# Designing a nanobody against a VOC domain protein

The target is a VOC domain-containing protein from Actinomycetota.

Target sequence: MIVAGVVLDSPDASELAAFYQRLLGWNVVQDEPDWVKLENPAGGPGLSFQTESRYQRPVWPAGPGDPQMSVHLDIHVTDLDQAGLHAEKAGATKADFQPQEDVRVYLDPAGHPFCLFL

Starting nanobody, numbered sequentially along the chain: AVQLQASGGGFVQPGGSLRLSCAASGFKSTPNPMGWFRQAPGKEREFVSAIYWKSGSTYYADSVKGRFTISRDNSKNTVYLQMNSLRAEDTATYYCAAYEGPGPFSINNIYWGQGTQVTVSS

Co-folded model of the target and the binder:
């Protein structure tokens, strides 16, 4: 058995895929109206994006009554400040709350939290 | 049991001041960071301020910079929010929050207090 990829739900698969393409520089290998897949150039799992018609933007940090985040991406970088500026240029928002000083939380355009770390 | 006890809310006229406090108990270690969020009726909860125990760094939402000051008691797991120059838009329930995670990528270990009401009205 092989993990082929991780799938992210979104309100618009193409728009979210375009963000990760700008962020990571990965190539599109599947492109359908409601499904896009980016290929990991290192040969590991790819990232896929799926349009969900009932998508609701997540809330992070989750408060009482909010669904807890179950999965997030950790993205290794060599310079947190430079990578953060790059992520913001690509369309990410730096989260207002940062639980750690050496791991930085960002939100993608669909509201998924992800971490940049050294 | 983990407990965050927030207090110090009340009614105040515009331009007035209040000081909120939050005492943390039941944590296995010193929670870090600690901070405040607020929520007005019908609005989403929003970040107000946070303080990091080790570095002493403080952070503020743009809407409160220059008016609010977060601080901590060096000998206790207690944080304070000094709120000056209060405005009607500061009316909200203020929630204390504290983070205590098992590792560097554990971003969900946030504990919440019950909140204290701040009402700014003429």
């Amino acid at each position: 058995m092989i993990v082929a990829g991780v799938v992210l739900d979104s309100p618009d698969a193409s728009e979210l895929a375009a963000f990760y393409q700008r962020l990571l520089g990965w190539n599109v290998v599947q492109d359908e109206p409601d499904w896009v897949k980016l290929e990991n150039p290192a040969g590991g799992p790819g990232l896929s994006f799926q349009t969900e018609s009932r998508y609701q933007r997540p809330v992070w940090p989750a408060g009482p009554g909010d669904p807890q985040m179950s999965v997030h991406l950790d993205i290794h970088v060599t310079d947190l400040d430079q990578a953060g500026l790059h992520a913001e240029k690509a369309g990410a928002t730096k989260a207002d709350f940062q639980p750690q000083e050496d791991v930085r939380v960002y939100l993608d355009p669909a509201g998924h939290p992800f971490c940049l770390f050294l | 049991a983990v407990q965050l006890q927030a207090s110090g809310g009340g009614f105040v006229q515009p331009g007035g001041s209040l000081r909120l406090s939050c005492a943390a108990s039941g944590f296995k270690s010193t929670p870090n960071p600690m901070g405040w969020f607020r929520q007005a009726p019908g609005k989403e909860r929003e970040f107000v301020s946070a303080i990091y125990w080790k570095s002493g760094s403080t952070y503020y939402a743009d809407s409160v910079k220059g008016r609010f000051t977060i601080s901590r008691d060096n000998s206790k797991n207690t944080v304070y929010l000094q709120m000056n120059s209060l405005r009607a838009e500061d009316t909200a329930t203020y929630y204390c929050a504290a983070y205590e995670g098992p590792g560097p990528f554990s971003i969900n270990n946030i504990y919440w207090g019950q909140g204290t009401q701040v009402t700014v009205s003429s």

All structures and binding effects here are computed predictions, not measurements.

## The binder's CDR2 loop

Q: The starting design is our first incumbent, the one to beat. Its Ser55 hydrogen-bonds to target Glu101, which its Ser57 grazes. Would swapping it for Ser55Asp + Ser57Ala improve binding?

A: No, a predicted setback, so the incumbent stays. Ala57 makes no lasting contact, and Asp55 puts a negative charge beside target Glu101, probably trading attraction for repulsion.

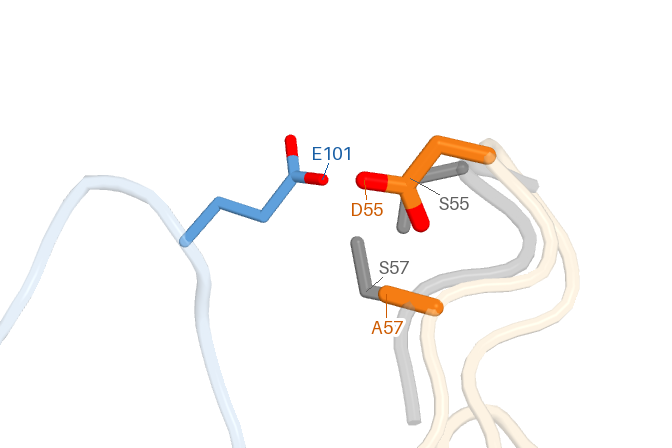
Ser55Asp + Ser57Ala beside target Glu101, with old side chains gray, new ones orange and target residues blue. The close-ups each come from a single predicted structure, whose polar contacts are dashed; a bond that most other predictions lack is treated as absent in the text.

Q: Binder Tyr52 hydrogen-bonds to the target's Gln98 backbone and rests against its Glu101, while binder Ile110 touches target Pro61 and Phe97. Is Tyr52His + Ile110Phe an upgrade or a downgrade?

A: A predicted downgrade. His52 keeps the bond and adds target Pro99, and Phe110 also reaches target Trp60 and Pro99. Binder Ile107, Asn108 and Trp112 lose some contacts, so the added bulk may displace neighbours.

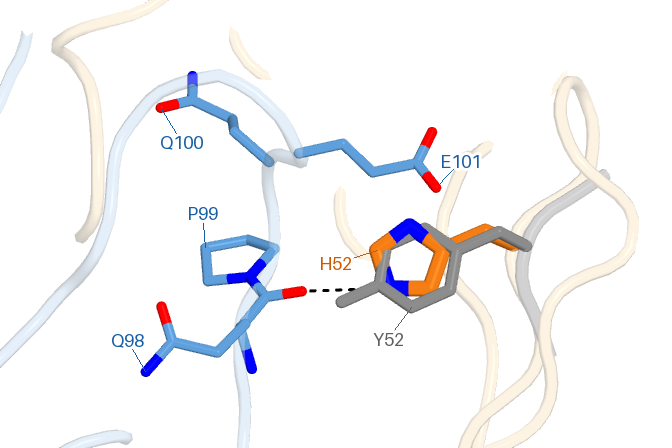
Tyr52His beside target Gln98, Pro99, Gln100 and Glu101.

## Along CDR3

Q: Binder Tyr99 lies against target Pro99 and Gln100, hydrogen-bonding to the latter; binder Phe105 covers target Asp74, Val103 and Phe117. If the incumbent acquires Tyr99Gln + Phe105Trp, which way does binding move?

A: Sharply downward, in the prediction. No reliable bound arrangement emerges, so contacts cannot explain the loss.

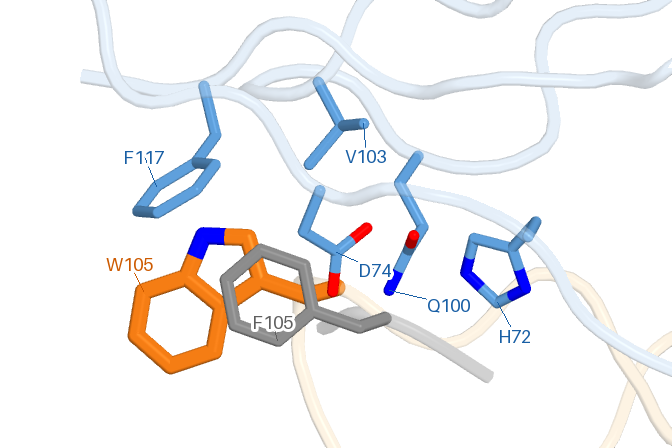
Phe105Trp among target His72, Asp74, Val103 and Phe117.

Q: Binder Trp53 has no stable contact, whereas Ile107 nestles among target Trp60, Met69, His72, Pro99, Val105 and Cys115. With Trp53Ser + Ile107Leu, would the binder hold on more firmly?

A: No, about as firmly in the model, and the incumbent stays. Ser53 remains unengaged. Leu107 fills much the same pocket, and new backbone hydrogen bonds may offset bonds lost nearby.

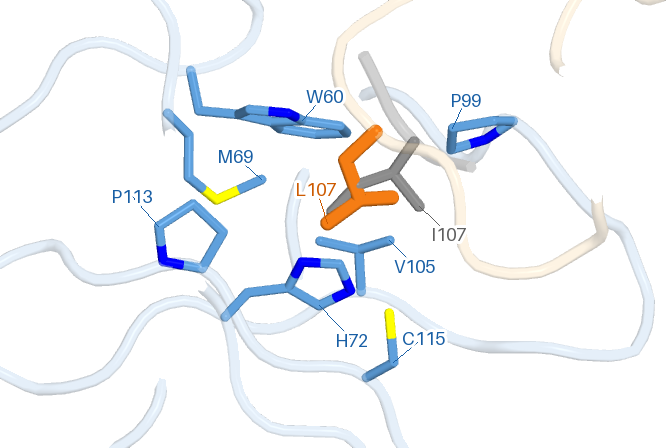
Ile107Leu among target Trp60, Met69, His72, Val105 and Cys115.

Q: Binder Asn108 hydrogen-bonds to the target's Trp60 and Met69 backbone. What is the net effect of Asn108Gly?

A: A net loss in predicted binding. Gly108 keeps no lasting contact, and other CDR3 contacts slip, suggesting that asparagine helps hold the loop in place.

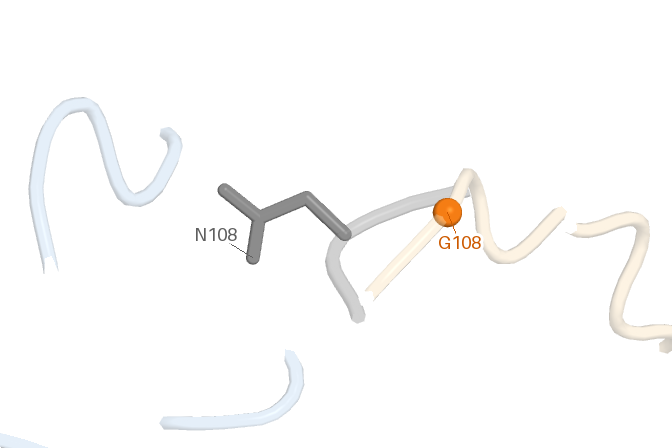
Asn108Gly, with the old binder overlaid on the new pose and no target residue near enough to draw.

Q: Binder Lys54 has no regular partner, and Ile110 leans on target Pro61 and Phe97. True or false: Lys54Arg + Ile110Phe would favor binding.

A: False; it is predicted to disfavor binding. Arg54 finds no partner either. Phe110 again adds target Trp60 and Pro99 while its neighbours lose contacts, making its size a suspect, though no step isolates it.

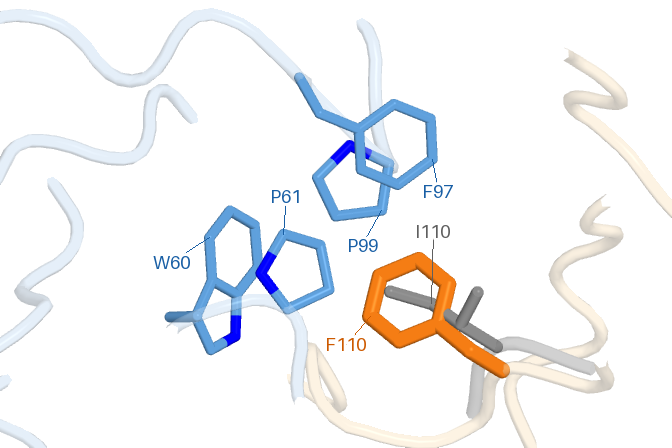
Ile110Phe against target Trp60, Pro61, Phe97 and Pro99.

## Binder position 52 and the CDR3 contacts

Q: Binder Tyr52 bonds to the target's Gln98 backbone, and binder Phe105 meets target Asp74, Val103 and Phe117. Would switching to Tyr52Leu + Phe105Asp improve our binder?

A: No, a large predicted setback. The model finds no dependable pose. Leucine's side chain cannot hydrogen-bond, and aspartate might repel target Asp74, but both explanations are conjecture.

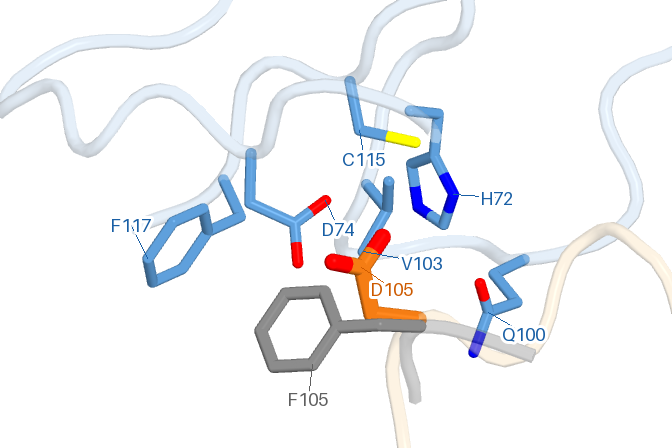
Phe105Asp among target His72, Asp74, Val103 and Phe117.

Q: Is Tyr52Pro alone, replacing the ring that contacts target Gln98 and Glu101, an upgrade or a downgrade?

A: A computed downgrade. Pro52 only brushes target Gln98 and Pro99, and binder Phe47 leaves target Phe97. Proline probably lacks the reach and hydrogen-bond donor that suit this spot.

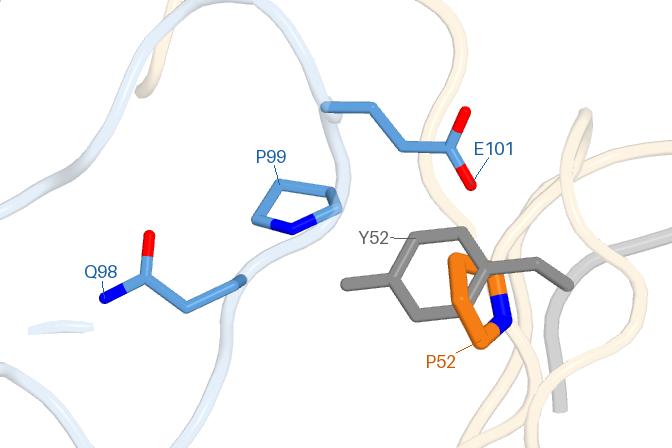
Tyr52Pro beside target Gln98, Pro99 and Glu101.

Q: Binder Tyr99 contacts target Pro99 and Gln100, and binder Ile107 occupies the pocket by target Trp60. If the incumbent acquires Tyr99His + Ile107Leu, where does binding go?

A: Upward, the model predicts, and this becomes the incumbent. His99 retains target Pro99 but drops the bond to target Gln100. Leu107 keeps the pocket contacts and bonds through its backbone to target Trp60. Leucine brought no gain alongside Trp53Ser, so histidine or the pairing may matter.

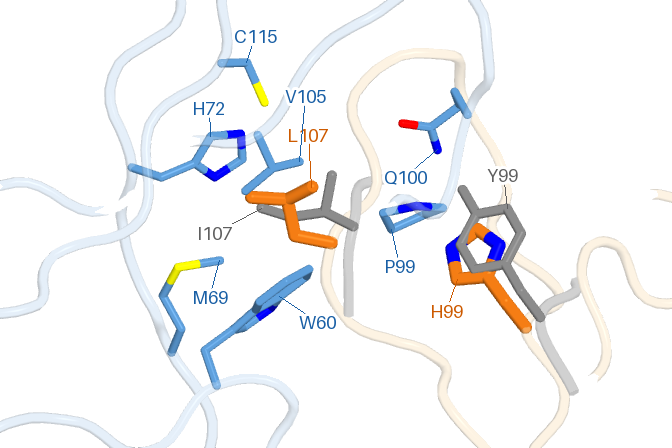
Tyr99His + Ile107Leu with target Trp60, Met69, His72, Pro99 and Gln100.

Q: Binder Tyr52 still bonds to target Gln98, while binder Pro104 skims target Gln100 and Val103. Would Tyr52Leu + Pro104Asn grip more firmly?

A: No, far less firmly, by prediction. There is no trustworthy pose to interpret, though losing tyrosine's hydrogen bond could contribute.

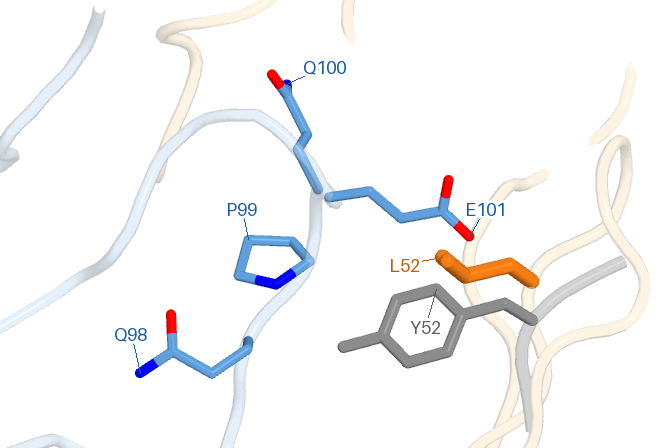
Tyr52Leu beside target Gln98, Pro99, Gln100 and Glu101.

Q: Binder Phe105 now also bonds through its backbone to target His72, and binder Tyr52 engages target Gln98 and Glu101. What is the net effect of Tyr52Leu + Phe105Trp?

A: A large net loss in computed binding. The binder cannot be placed reliably. Both mutations appear in earlier steep losses, so neither can be singled out.

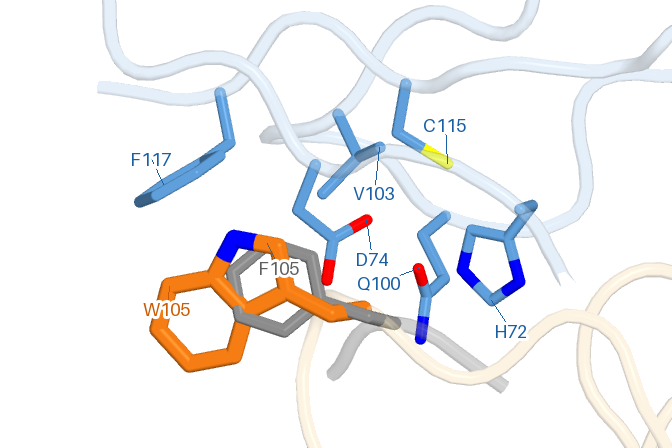
Phe105Trp among target His72, Asp74, Val103 and Phe117.

Q: Binder Tyr52 bonds to the target's Gln98 backbone, and binder Ile110 touches target Pro61 and Phe97. True or false: Tyr52Phe + Ile110His would favor binding.

A: False; it is expected to disfavor binding strongly. Phe52 lies along target Pro99, Gln100 and Glu101 without the hydrogen bond, while His110 keeps isoleucine's partners. The missing hydroxyl, a polar ring on a greasy patch, or both may be responsible.

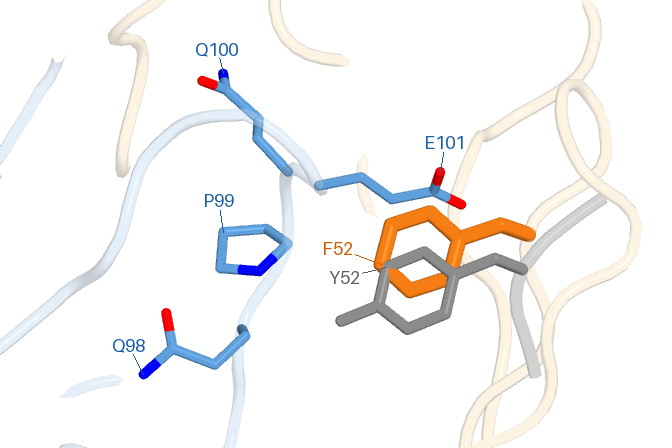
Tyr52Phe beside target Gln98, Pro99, Gln100 and Glu101.

Q: Binder Pro104 grazes target Gln100 and Val103, and binder Phe105 covers target Asp74, Val103 and Phe117. Would trading the incumbent for Pro104Ala + Phe105Arg improve binding?

A: No, a modelled setback. Ala104's backbone bonds to target Gln100, and Arg105 forms a salt bridge with target Asp74. That apparently fails to repay the losses, which include the backbone bond to target His72.

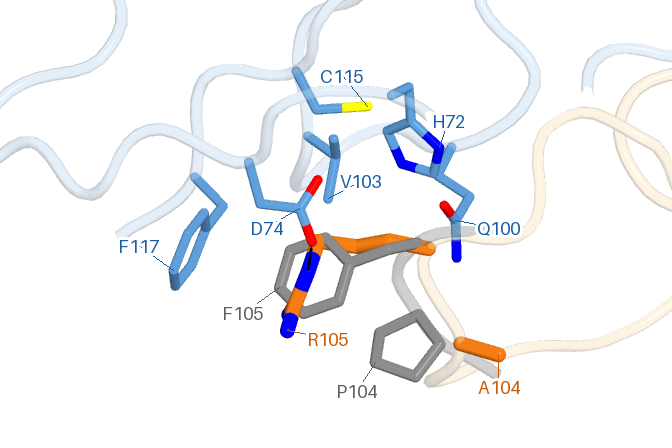
Pro104Ala + Phe105Arg near target His72, Asp74, Gln100 and Phe117.

## Across the three binding loops

Q: Binder Pro33 sits against target Phe97 and Pro99, and binder Ile110 against target Pro61 and Phe97. Is Pro33Val + Ile110Val an upgrade or a downgrade?

A: A predicted upgrade, and both mutations join the incumbent. Val33 keeps proline's partners, Val110 touches only target Pro61, and binder Tyr59 gains a bond to the target's Gln98 backbone. The compact nonpolar pair may let the binder settle better.

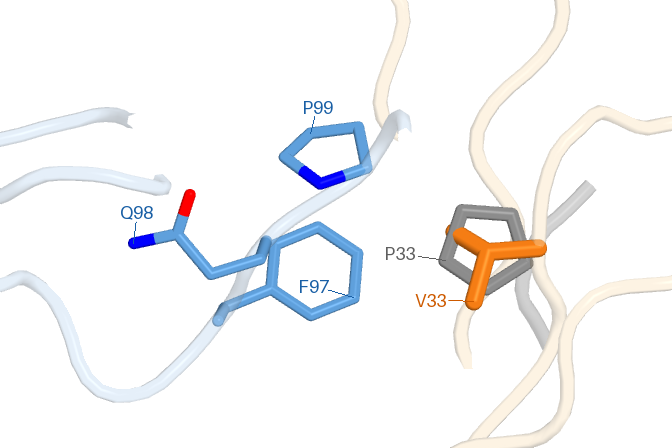
Pro33Val beside target Phe97, Gln98 and Pro99.

Q: Binder Ser57 only just reaches target Glu101. If the incumbent acquires Ser57Pro, which way does binding move?

A: Steeply downward, in the model. Pro57 touches the target's own Pro33, outside the usual site. Proline's rigid backbone may distort CDR2 and shift the binder.

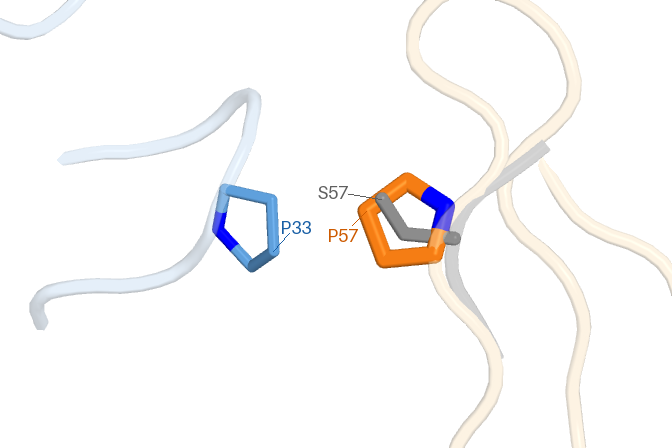
Ser57Pro near target Pro33, with the old binder overlaid on the new pose.

Q: Binder Phe105 rests on target Asp74, Val103 and Phe117, its backbone bonded to target His72. With Phe105Gly, would the binder hold on more firmly?

A: Yes, more firmly by prediction, making this the incumbent. Gly105's backbone bonds to target His72 and Gln100, and binder Asn108 regains its bond to the target's Met69 backbone. Glycine's flexibility may let the loop seat well enough to outweigh the lost ring.

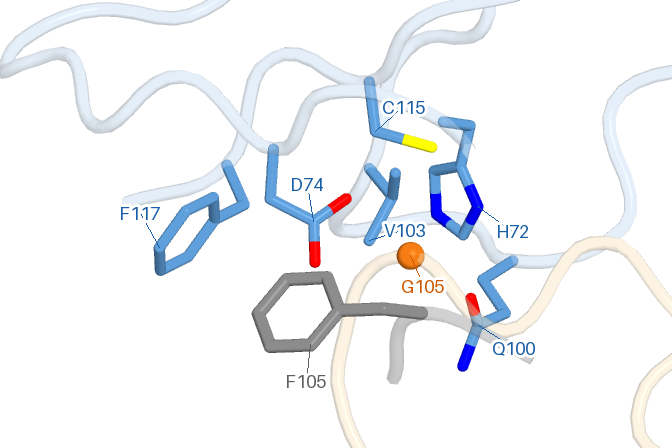
Phe105Gly among target His72, Asp74, Gln100 and Phe117.

## The whole interface

The best design carries Pro33Val + Tyr99His + Phe105Gly + Ile107Leu + Ile110Val and is predicted to bind far better than the start.

Final sequence: AVQLQASGGGFVQPGGSLRLSCAASGFKSTPNVMGWFRQAPGKEREFVSAIYWKSGSTYYADSVKGRFTISRDNSKNTVYLQMNSLRAEDTATYYCAAHEGPGPGSLNNVYWGQGTQVTVSS

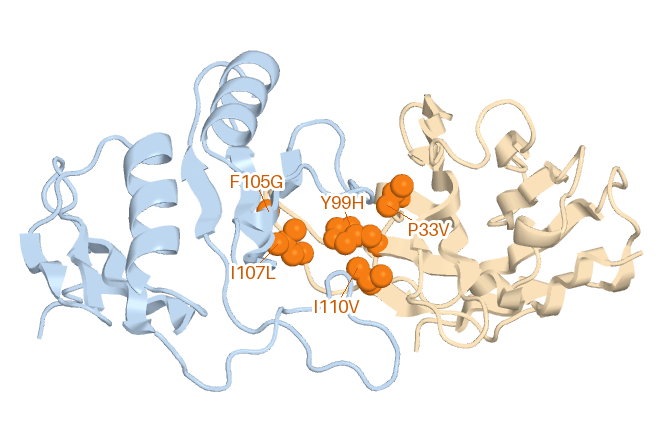
The final complex, with the target pale blue, the binder pale orange and mutated side chains as orange spheres.

The predictions favor a nonpolar cover over target Pro61, Phe97 and Pro99, supplied by binder Val33, Phe37, Phe47, Val110 and Trp112. They also favor a branched aliphatic side chain at binder position 107, in the pocket of target Trp60, His72, Val105 and Cys115. Binder His99 fits against target Pro99 and Gln100, though it, Leu107 and both valines arrive only in paired mutations.

Hydrogen bonds complete the modelled grip: binder Tyr52 and Tyr59 to the target's Gln98 backbone, uncharged binder Ser55 to target Glu101, and binder Asn108 to the target's Met69 backbone. At binder position 105, the predictions prefer glycine, working through backbone alone.

In the binder, they disfavor proline at 52 or 57 and glycine at 108. Less certainly, because the evidence comes from pairs, they disfavor other replacements for Tyr52, negative charge at 55, rings at 110, and tryptophan or charged side chains at 105.